# Review of minibinder variants against a bacterial alpha/beta hydrolase

The target was a bacterial alpha/beta hydrolase.

Target sequence: MQRLNVEFRSEGVALRGWLYLPEARAERPAIVMTHGFSGVKEQYLDRYAEVFAAAGFVVLLYDHPNFGDSDGEPRQEIDPVMQRRGYRDAITWLGAQARVDARRIGIWGTSYSGGHVLEVAALDRRVKCVVAQVPTVSGHASALRRTRAEQLPALLASFDADRRLRFEG

Starting binder sequence: MLLIISFDDEDGEVTIVEIDDSLETVTVDVDGETYTVKAEEAFNSPELIAFFFEAFFMGVKNFKITLKKKS

Structure prediction before any mutation:
Amino acid sequence: MQRLNVEFRSEGVALRGWLYLPEARAERPAIVMTHGFSGVKEQYLDRYAEVFAAAGFVVLLYDHPNFGDSDGEPRQEIDPVMQRRGYRDAITWLGAQARVDARRIGIWGTSYSGGHVLEVAALDRRVKCVVAQVPTVSGHASALRRTRAEQLPALLASFDADRRLRFEG
Amino acid sequence: MLLIISFDDEDGEVTIVEIDDSLETVTVDVDGETYTVKAEEAFNSPELIAFFFEAFFMGVKNFKITLKKKS
């Protein structure tokens, strides 16, 4: 397993992160992942990315605009539209990599980004599998679009408990 | 605590798996091999998440998820 520093552009901003390459050299399925609120990619996400890469996935783990090693101002400001656009541009960039089978891309997000990935998956047909870990407010609309009617009350109740958003870095 | 896994099958149908605090265990069977975890551990298990990605993307022929509710 190899980890590379990488960069791609999204809405005029350079987004930076780590590309994890599994030992297999054939084209592989791939996963896009990023941090929640005041996080950066260096936290516990590296452990997740390493487990995914050991399982044979190419993994892109990057910082949202305004956070960590990514460009953007003001620093540590959450811009939900830019964050969701970053996911879509990351999928585009990752799908162009020689080691990646662009037809087998999944996305993962935790907390605030758990909401992002649900919303992106609802609108971007390139996403074949999505995992939302402890999703927050931004995920309500996407979850409503993909949840069966009988499950909506329970899902909405779980989001109400986490409705307070944190907007600091 | 909530973990949502959603994937599209080859016919474009969406399958949603929700793991929340009402569950006791999650059991996954892939081609006859079973793996069971407590639901509370699933929320912090990148291995379980990797297993779902593998099952969907890597040609598993037989995949079954069993969710056991708390008593």

All structures, and all judgements of whether a mutation strengthened, weakened or maintained binding, were computational predictions rather than measurements.

## Leu3 to Ser

Changing Leu3 to Ser, in the binder's first strand, ranked level with the starting design, which remained the reference. Leucine had rested against target Gln133, whereas serine made a backbone hydrogen bond with target Ala132. The strand slipped in register, with binder Met1 replacing Leu2 as the backbone partner of target Val134.

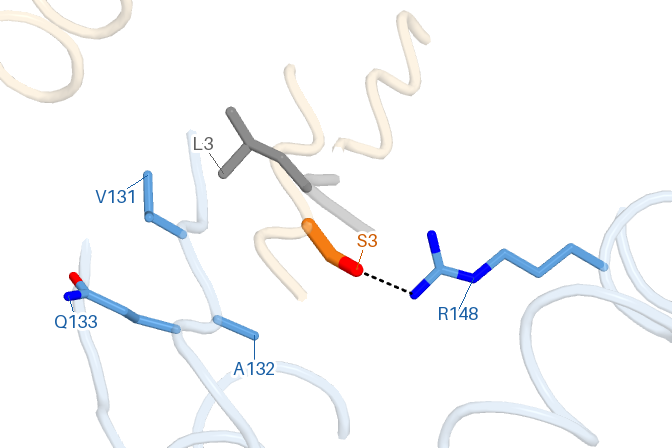
Leu3 to Ser, with the old side chain in gray, the new one in orange, and target Val131, Ala132 and Gln133 in blue. Dashes in these pictures mark polar contacts in a single prediction; the text counts only contacts that most of the models share.

## Phe53 to Tyr

Phe53 to Tyr, in the binder's first helix, had a neutral predicted effect and was not kept. Phenylalanine had occupied a hydrophobic patch formed by target Ile31, Phe52, Phe57, Gly106, Cys129 and Val131. In an adjusted pose, tyrosine held all but Gly106 and hydrogen-bonded to the backbone of target Ile107, which may have offset the cost of burying its hydroxyl.

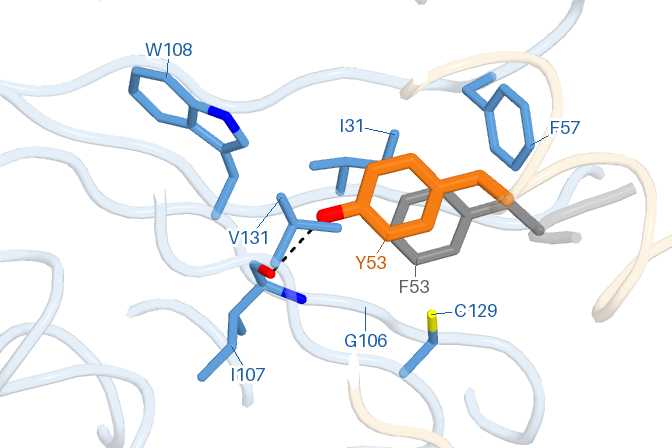
Phe53 to Tyr among target Ile31, Phe57, Ile107 and Val131.

## Phe53 to Ile

The Phe53 to Ile variant ranked about the same as the reference and did not replace it. Isoleucine reached only Phe57, Cys129 and Val131 on the target. An aromatic ring therefore seemed dispensable here, given a reasonably large hydrophobic substitute.

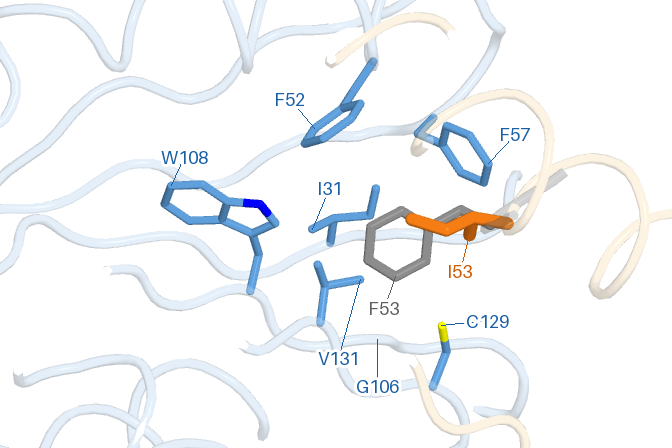
Phe53 to Ile with target Ile31, Phe52, Phe57, Cys129 and Val131.

## Phe57 to Gln

Mutating the binder's Phe57 to Gln left predicted binding essentially unchanged, and the reference stood. At the end of the helix, the ring had touched target Pro29, Phe57, Arg104 through Gly106, Lys128 and Cys129. Glutamine stayed against target Phe57 and hydrogen-bonded to the backbone of target Ala30 and Arg104, apparently an even trade of packing for polar contact.

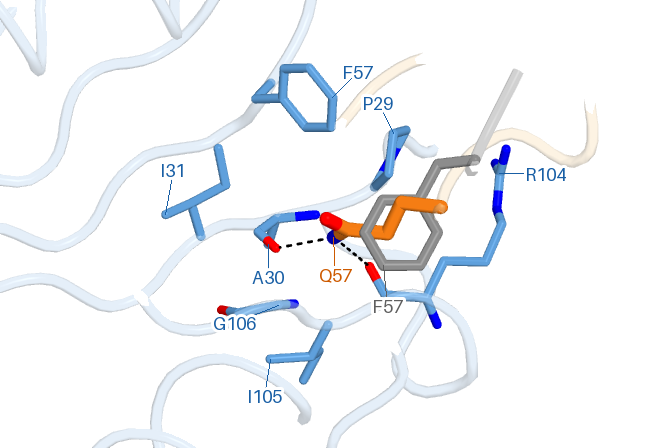
Binder Phe57 to Gln near target Pro29, Ala30, Phe57 and Arg104.

## Leu3 to Glu

The calculation was indifferent to Leu3 to Glu, which was set aside. Glutamate gave up the contact with target Gln133 for a backbone hydrogen bond to Ala132 and a salt bridge to Arg145. The strand slid as it had with serine, suggesting that it could adapt to quite different side chains.

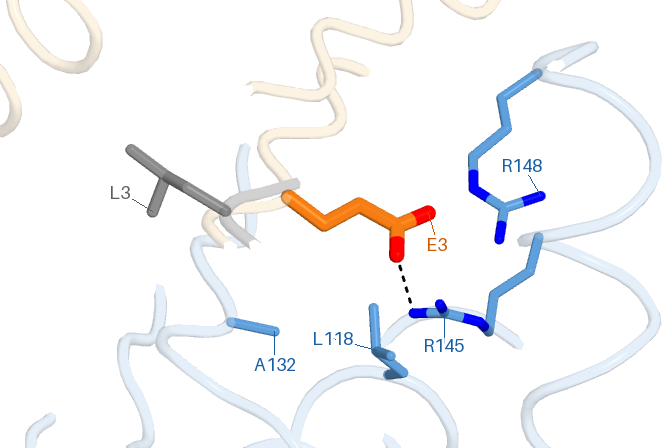
Leu3 to Glu beside target Leu118, Ala132 and Arg145, with the old binder overlaid on the new pose.

## Pro46 to Phe

Pro46 to Phe was predicted to impair binding and was dropped. Proline, near the start of the binder helix, had sat against target Tyr48 and Val51. Phenylalanine kept these and added Arg47, while binder Ile49 lost target Trp108 and gained Gln133. Proline often suits the first turn of a helix, and its compact, rigid ring may have mattered more than added surface.

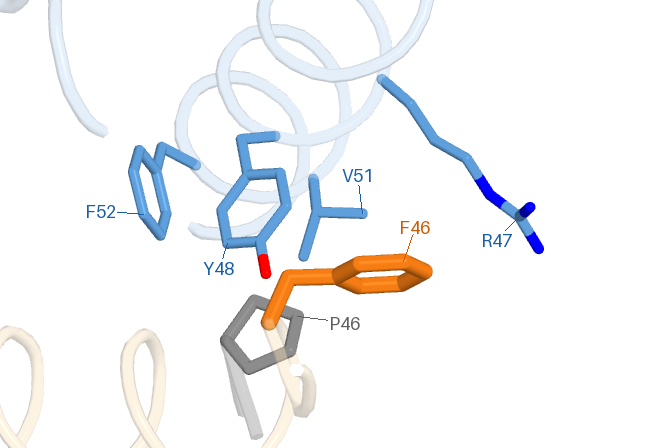
Pro46 to Phe next to target Arg47, Tyr48 and Val51.

## Glu47 to Trp

With Glu47 changed to Trp, the binder ranked worse, so glutamate stayed. Either side chain at this helix position touched only target Val51. Binder Glu54 lost target Ala55, but neutral variants had lost it too. The large indole may simply have been left exposed, with no new partner.

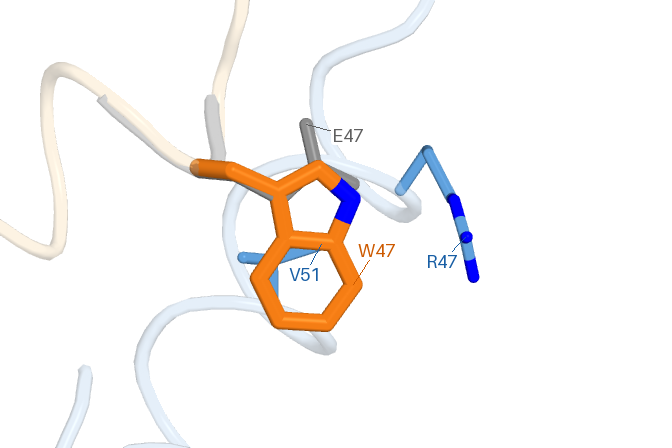
Glu47 to Trp alongside target Arg47 and Val51.

## Phe53 to Arg

Phe53 to Arg was strongly disfavored by the calculation and was discarded. Arginine retained target Ile31, Phe57 and Val131 but lost Phe52, Gly106 and Cys129, and the binder moved, changing its strand pairing. Since isoleucine had shed contacts without penalty, the likelier cause was a charge placed in a hydrophobic patch.

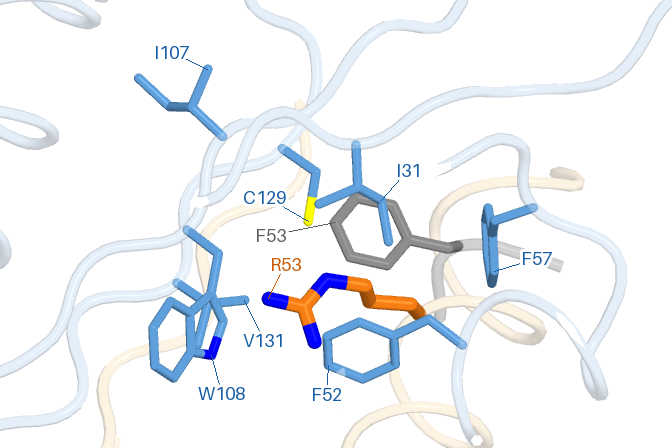
Phe53 to Arg amid target Ile31, Phe52, Phe57, Cys129 and Val131.

## Phe57 to Leu

The binder's Phe57 to Leu mutation was predicted to improve binding, and this variant became the reference. Leucine released target Pro29 and Gly106 but held Phe57, Arg104, Ile105, Lys128 and Cys129, along with the backbone hydrogen bond to Arg104. As the binder resettled, its Phe53 reached target Trp108 and its Glu54 left target Ala55. The smaller hydrophobic residue perhaps let the helix seat more comfortably.

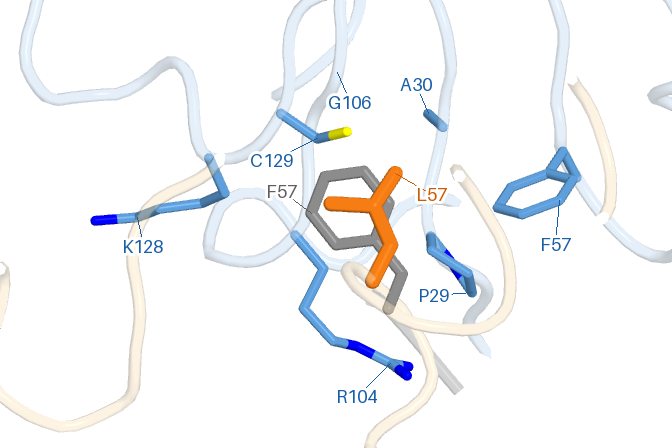
Binder Phe57 to Leu with target Pro29, Phe57, Arg104 and Cys129, the old binder superimposed on the new pose.

## Glu13 to Lys

Glu13 to Lys, in the binder's second strand, ranked alongside the new reference and was not adopted. The pose moved, but neither residue engaged the target consistently, which probably explains why reversing the charge mattered so little.

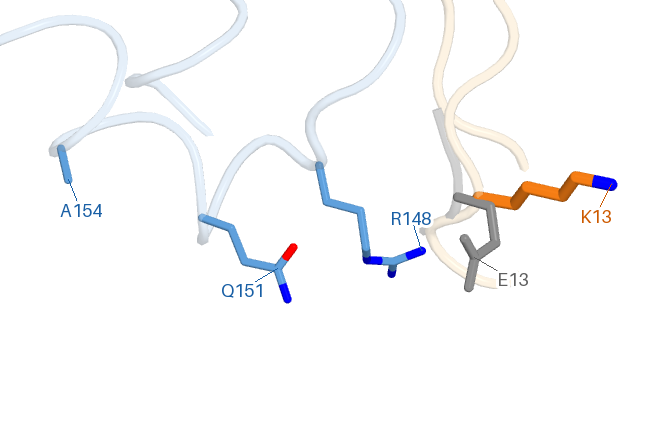
Glu13 to Lys, shown with target Arg148, Gln151 and Ala154.

## Phe53 to Val

The predicted effect of Phe53 to Val was negative, and phenylalanine was retained. Valine touched only target Phe57 and Cys129, losing Ile31, Phe52, Gly106, Trp108 and Val131. It was probably too short for the patch: the tolerated isoleucine had still reached Val131, although that variant predated binder Leu57.

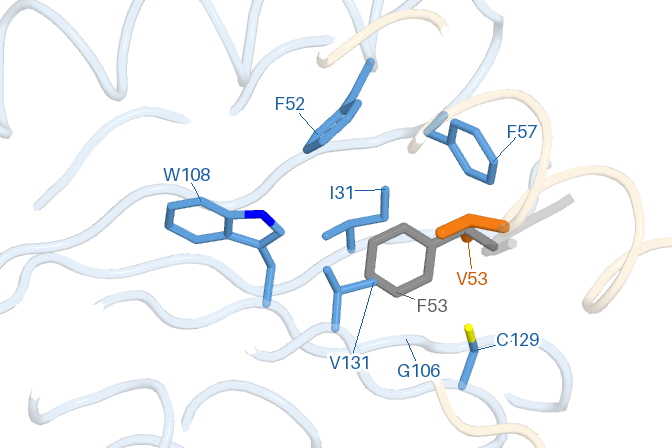
Phe53 to Val facing target Phe52, Phe57, Trp108, Cys129 and Val131.

## Pro46 to Leu

Replacing Pro46 with Leu ranked worse, leaving the reference unchanged. Leucine kept target Tyr48 and Val51 and added Phe52 as the binder repositioned. Both larger replacements had thus touched more of the target yet fared worse, consistent with proline shaping the start of the helix.

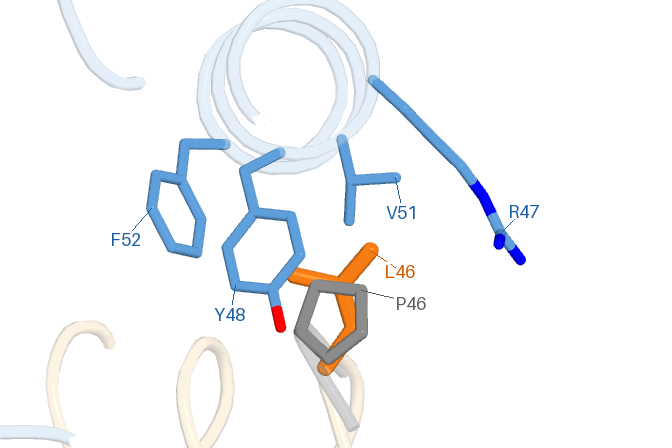
Pro46 to Leu near target Tyr48, Val51 and Phe52.

## Ile16 to Trp

Ile16 to Trp made no appreciable difference to predicted binding and was not carried forward. From the binder's second strand, isoleucine had only grazed target Leu152. In an altered pose, tryptophan lay against target Leu118, Ser142, Arg145 and Arg146. The contacts did not explain why this broader footprint brought no benefit.

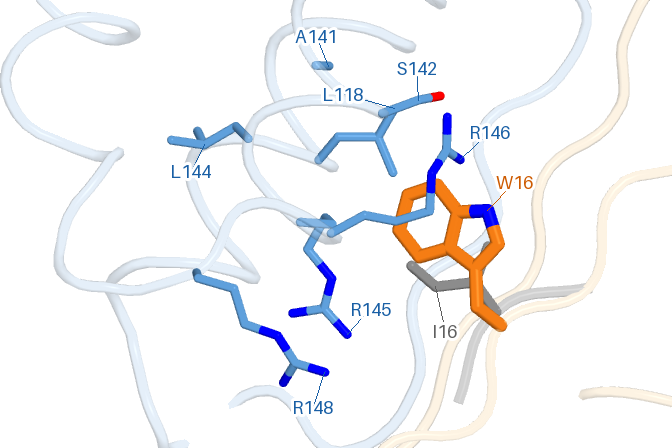
Ile16 to Trp with target Leu118, Ser142, Arg145 and Arg146.

## Glu13 to Asn

Glu13 to Asn was neither favored nor disfavored, so the reference held. Like glutamate and lysine, asparagine found no lasting partner on the target, though a change in pose brought binder Leu2 against target Arg145. Charge at this position appeared unimportant.

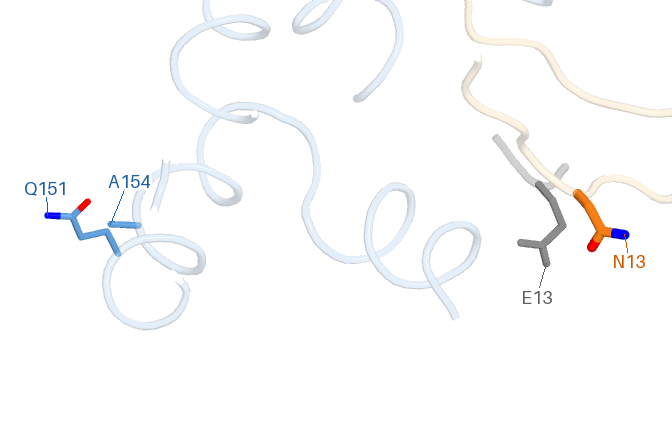
Glu13 to Asn, shown with target Gln151 and Ala154.

## Phe43 to Ala

The calculation favored Phe43 to Ala, which joined Leu57 in the reference. In this binder loop, phenylalanine had contributed only a backbone hydrogen bond to target Gln133. Alanine preserved it and added another to target Tyr48, while binder Ile49 gained target Tyr48 and binder Ile4 gained target Pro135. Removing a bulky ring plausibly let the loop backbone approach more closely.

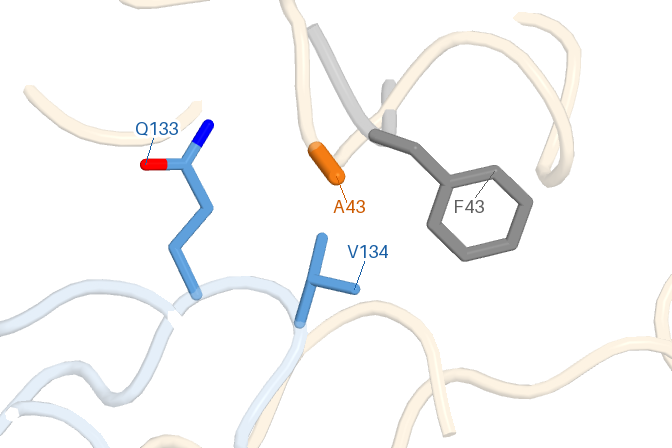
Phe43 to Ala beside target Gln133 and Val134.

## Asp8 to Gln

Asp8 to Gln, in the binder's first strand, ranked about even with the reference and was left out. Both residues paired with target Lys128 through the backbone, an interaction that needs no particular side chain. The aspartate's original salt bridge to target Arg146 was already absent from this reference.

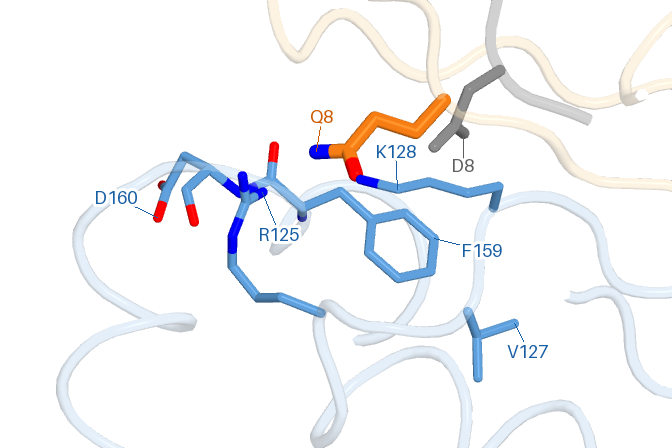
Asp8 to Gln near target Arg125, Val127 and Lys128.

## Ile4 to Asn

Predicted binding held steady with Ile4 to Asn, and isoleucine stayed in the first strand. Asparagine maintained the backbone bond to target Ala132 but lost the nonpolar contacts with Leu118 and Pro135. Binder Ser6, Asp8 and Val14 all picked up target Arg145, which may have compensated.

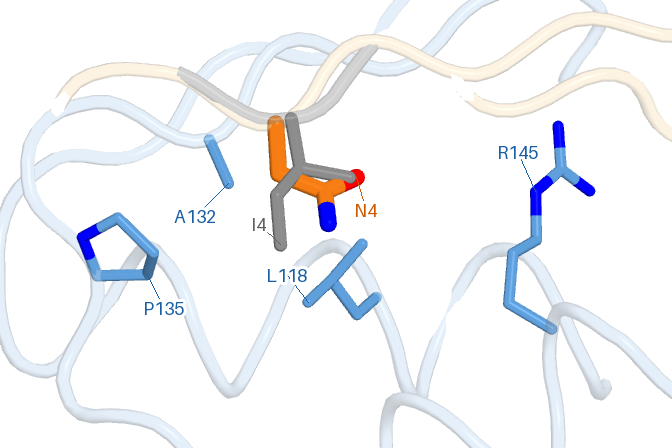
Ile4 to Asn with target Leu118, Ala132, Pro135 and Arg145.

## Glu18 to Pro

Glu18 to Pro ranked better and was taken into the reference. Neither residue at this second-strand position made persistent contact with the target, so the effect was presumably indirect. The first strand changed register: binder Met1 took over the backbone bond to target Val134, Leu2 met target Gln133, and Leu3 replaced Ile4 against target Leu118. Similar slips had accompanied neutral and unfavorable variants, so the register alone did not explain the gain.

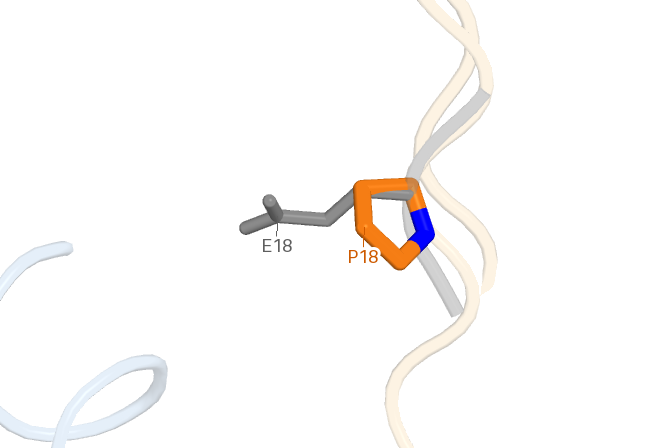
Glu18 to Pro, with the old binder overlaid on the new pose and no target residue near enough to show.

## Glu54 to Lys and Phe63 to Tyr

Together, Glu54 to Lys and Phe63 to Tyr had a positive predicted effect, and both were kept. In the binder helix, glutamate had touched only target Phe57, whereas lysine, with its longer aliphatic stem, also reached Ala55. Position 63, in the binder's fifth strand, had no stable target contact before or after. Binder Ile49 and Phe53 lost target Trp108 as the pose adjusted. Neither mutation was tried alone, so the gain could not be assigned to either.

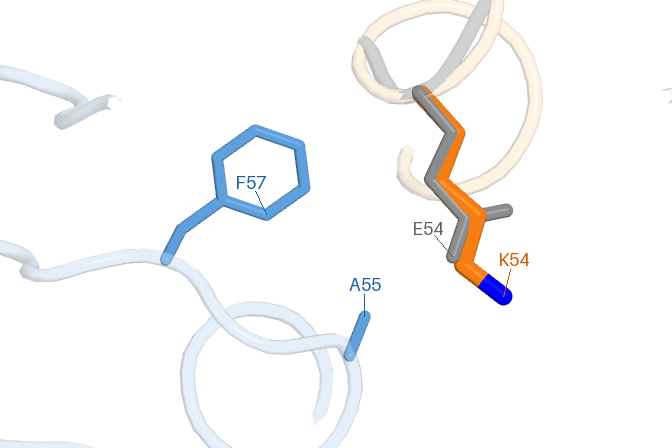
Glu54 to Lys beside target Ala55 and Phe57, with the old binder superimposed on the new pose.

## Glu18 to Pro, Phe43 to Ala, Glu54 to Lys, Phe57 to Leu and Phe63 to Tyr combined

The variant carrying these mutations was the best overall. It ranked far better than the starting design, and its interface was predicted with confidence.

Final binder sequence: MLLIISFDDEDGEVTIVPIDDSLETVTVDVDGETYTVKAEEAANSPELIAFFFKAFLMGVKNYKITLKKKS

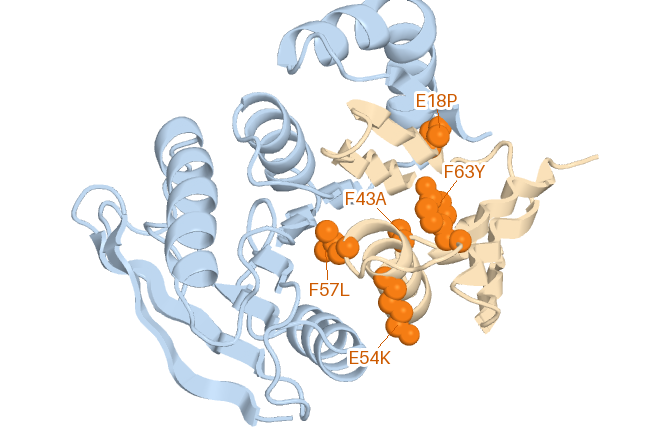
The final complex, with the target in pale blue, the binder in pale orange and the mutated side chains as orange spheres.

## What the predictions favored

The modelled interface rested on a strand and a helix. Binder Met1, Leu3, Ile5 and Phe7 paired through their backbones with target Val134, Ala132, Val130 and Lys128, respectively. Polar substitutions at positions 3, 4 and 8 were tolerated in earlier references, suggesting that an available strand edge mattered more than those side chains. Salt bridges from binder Asp9 to target Lys128 and binder Asp20 to target Arg145 completed this side, though neither was tested.

On the helical side, binder Ile49, Ala50, Phe53, Phe56, Leu57 and the adjoining Met58 covered the hydrophobic surface around target Phe52, Phe57, Cys129 and Val131. The predictions favored a large, uncharged residue at binder position 53 (Phe, Tyr or Ile), leucine over phenylalanine at 57, proline at 46, and a small alanine at 43, where the backbone made the hydrogen bonds. They also favored Pro18, away from the interface, and Lys54 with Tyr63 as a pair.

By the same calculations, the changes to avoid were arginine or a side chain as short as valine at 53, bulky replacements for Pro46, and tryptophan at 47. Added bulk at 16 and altered charge at 13 brought no predicted gain.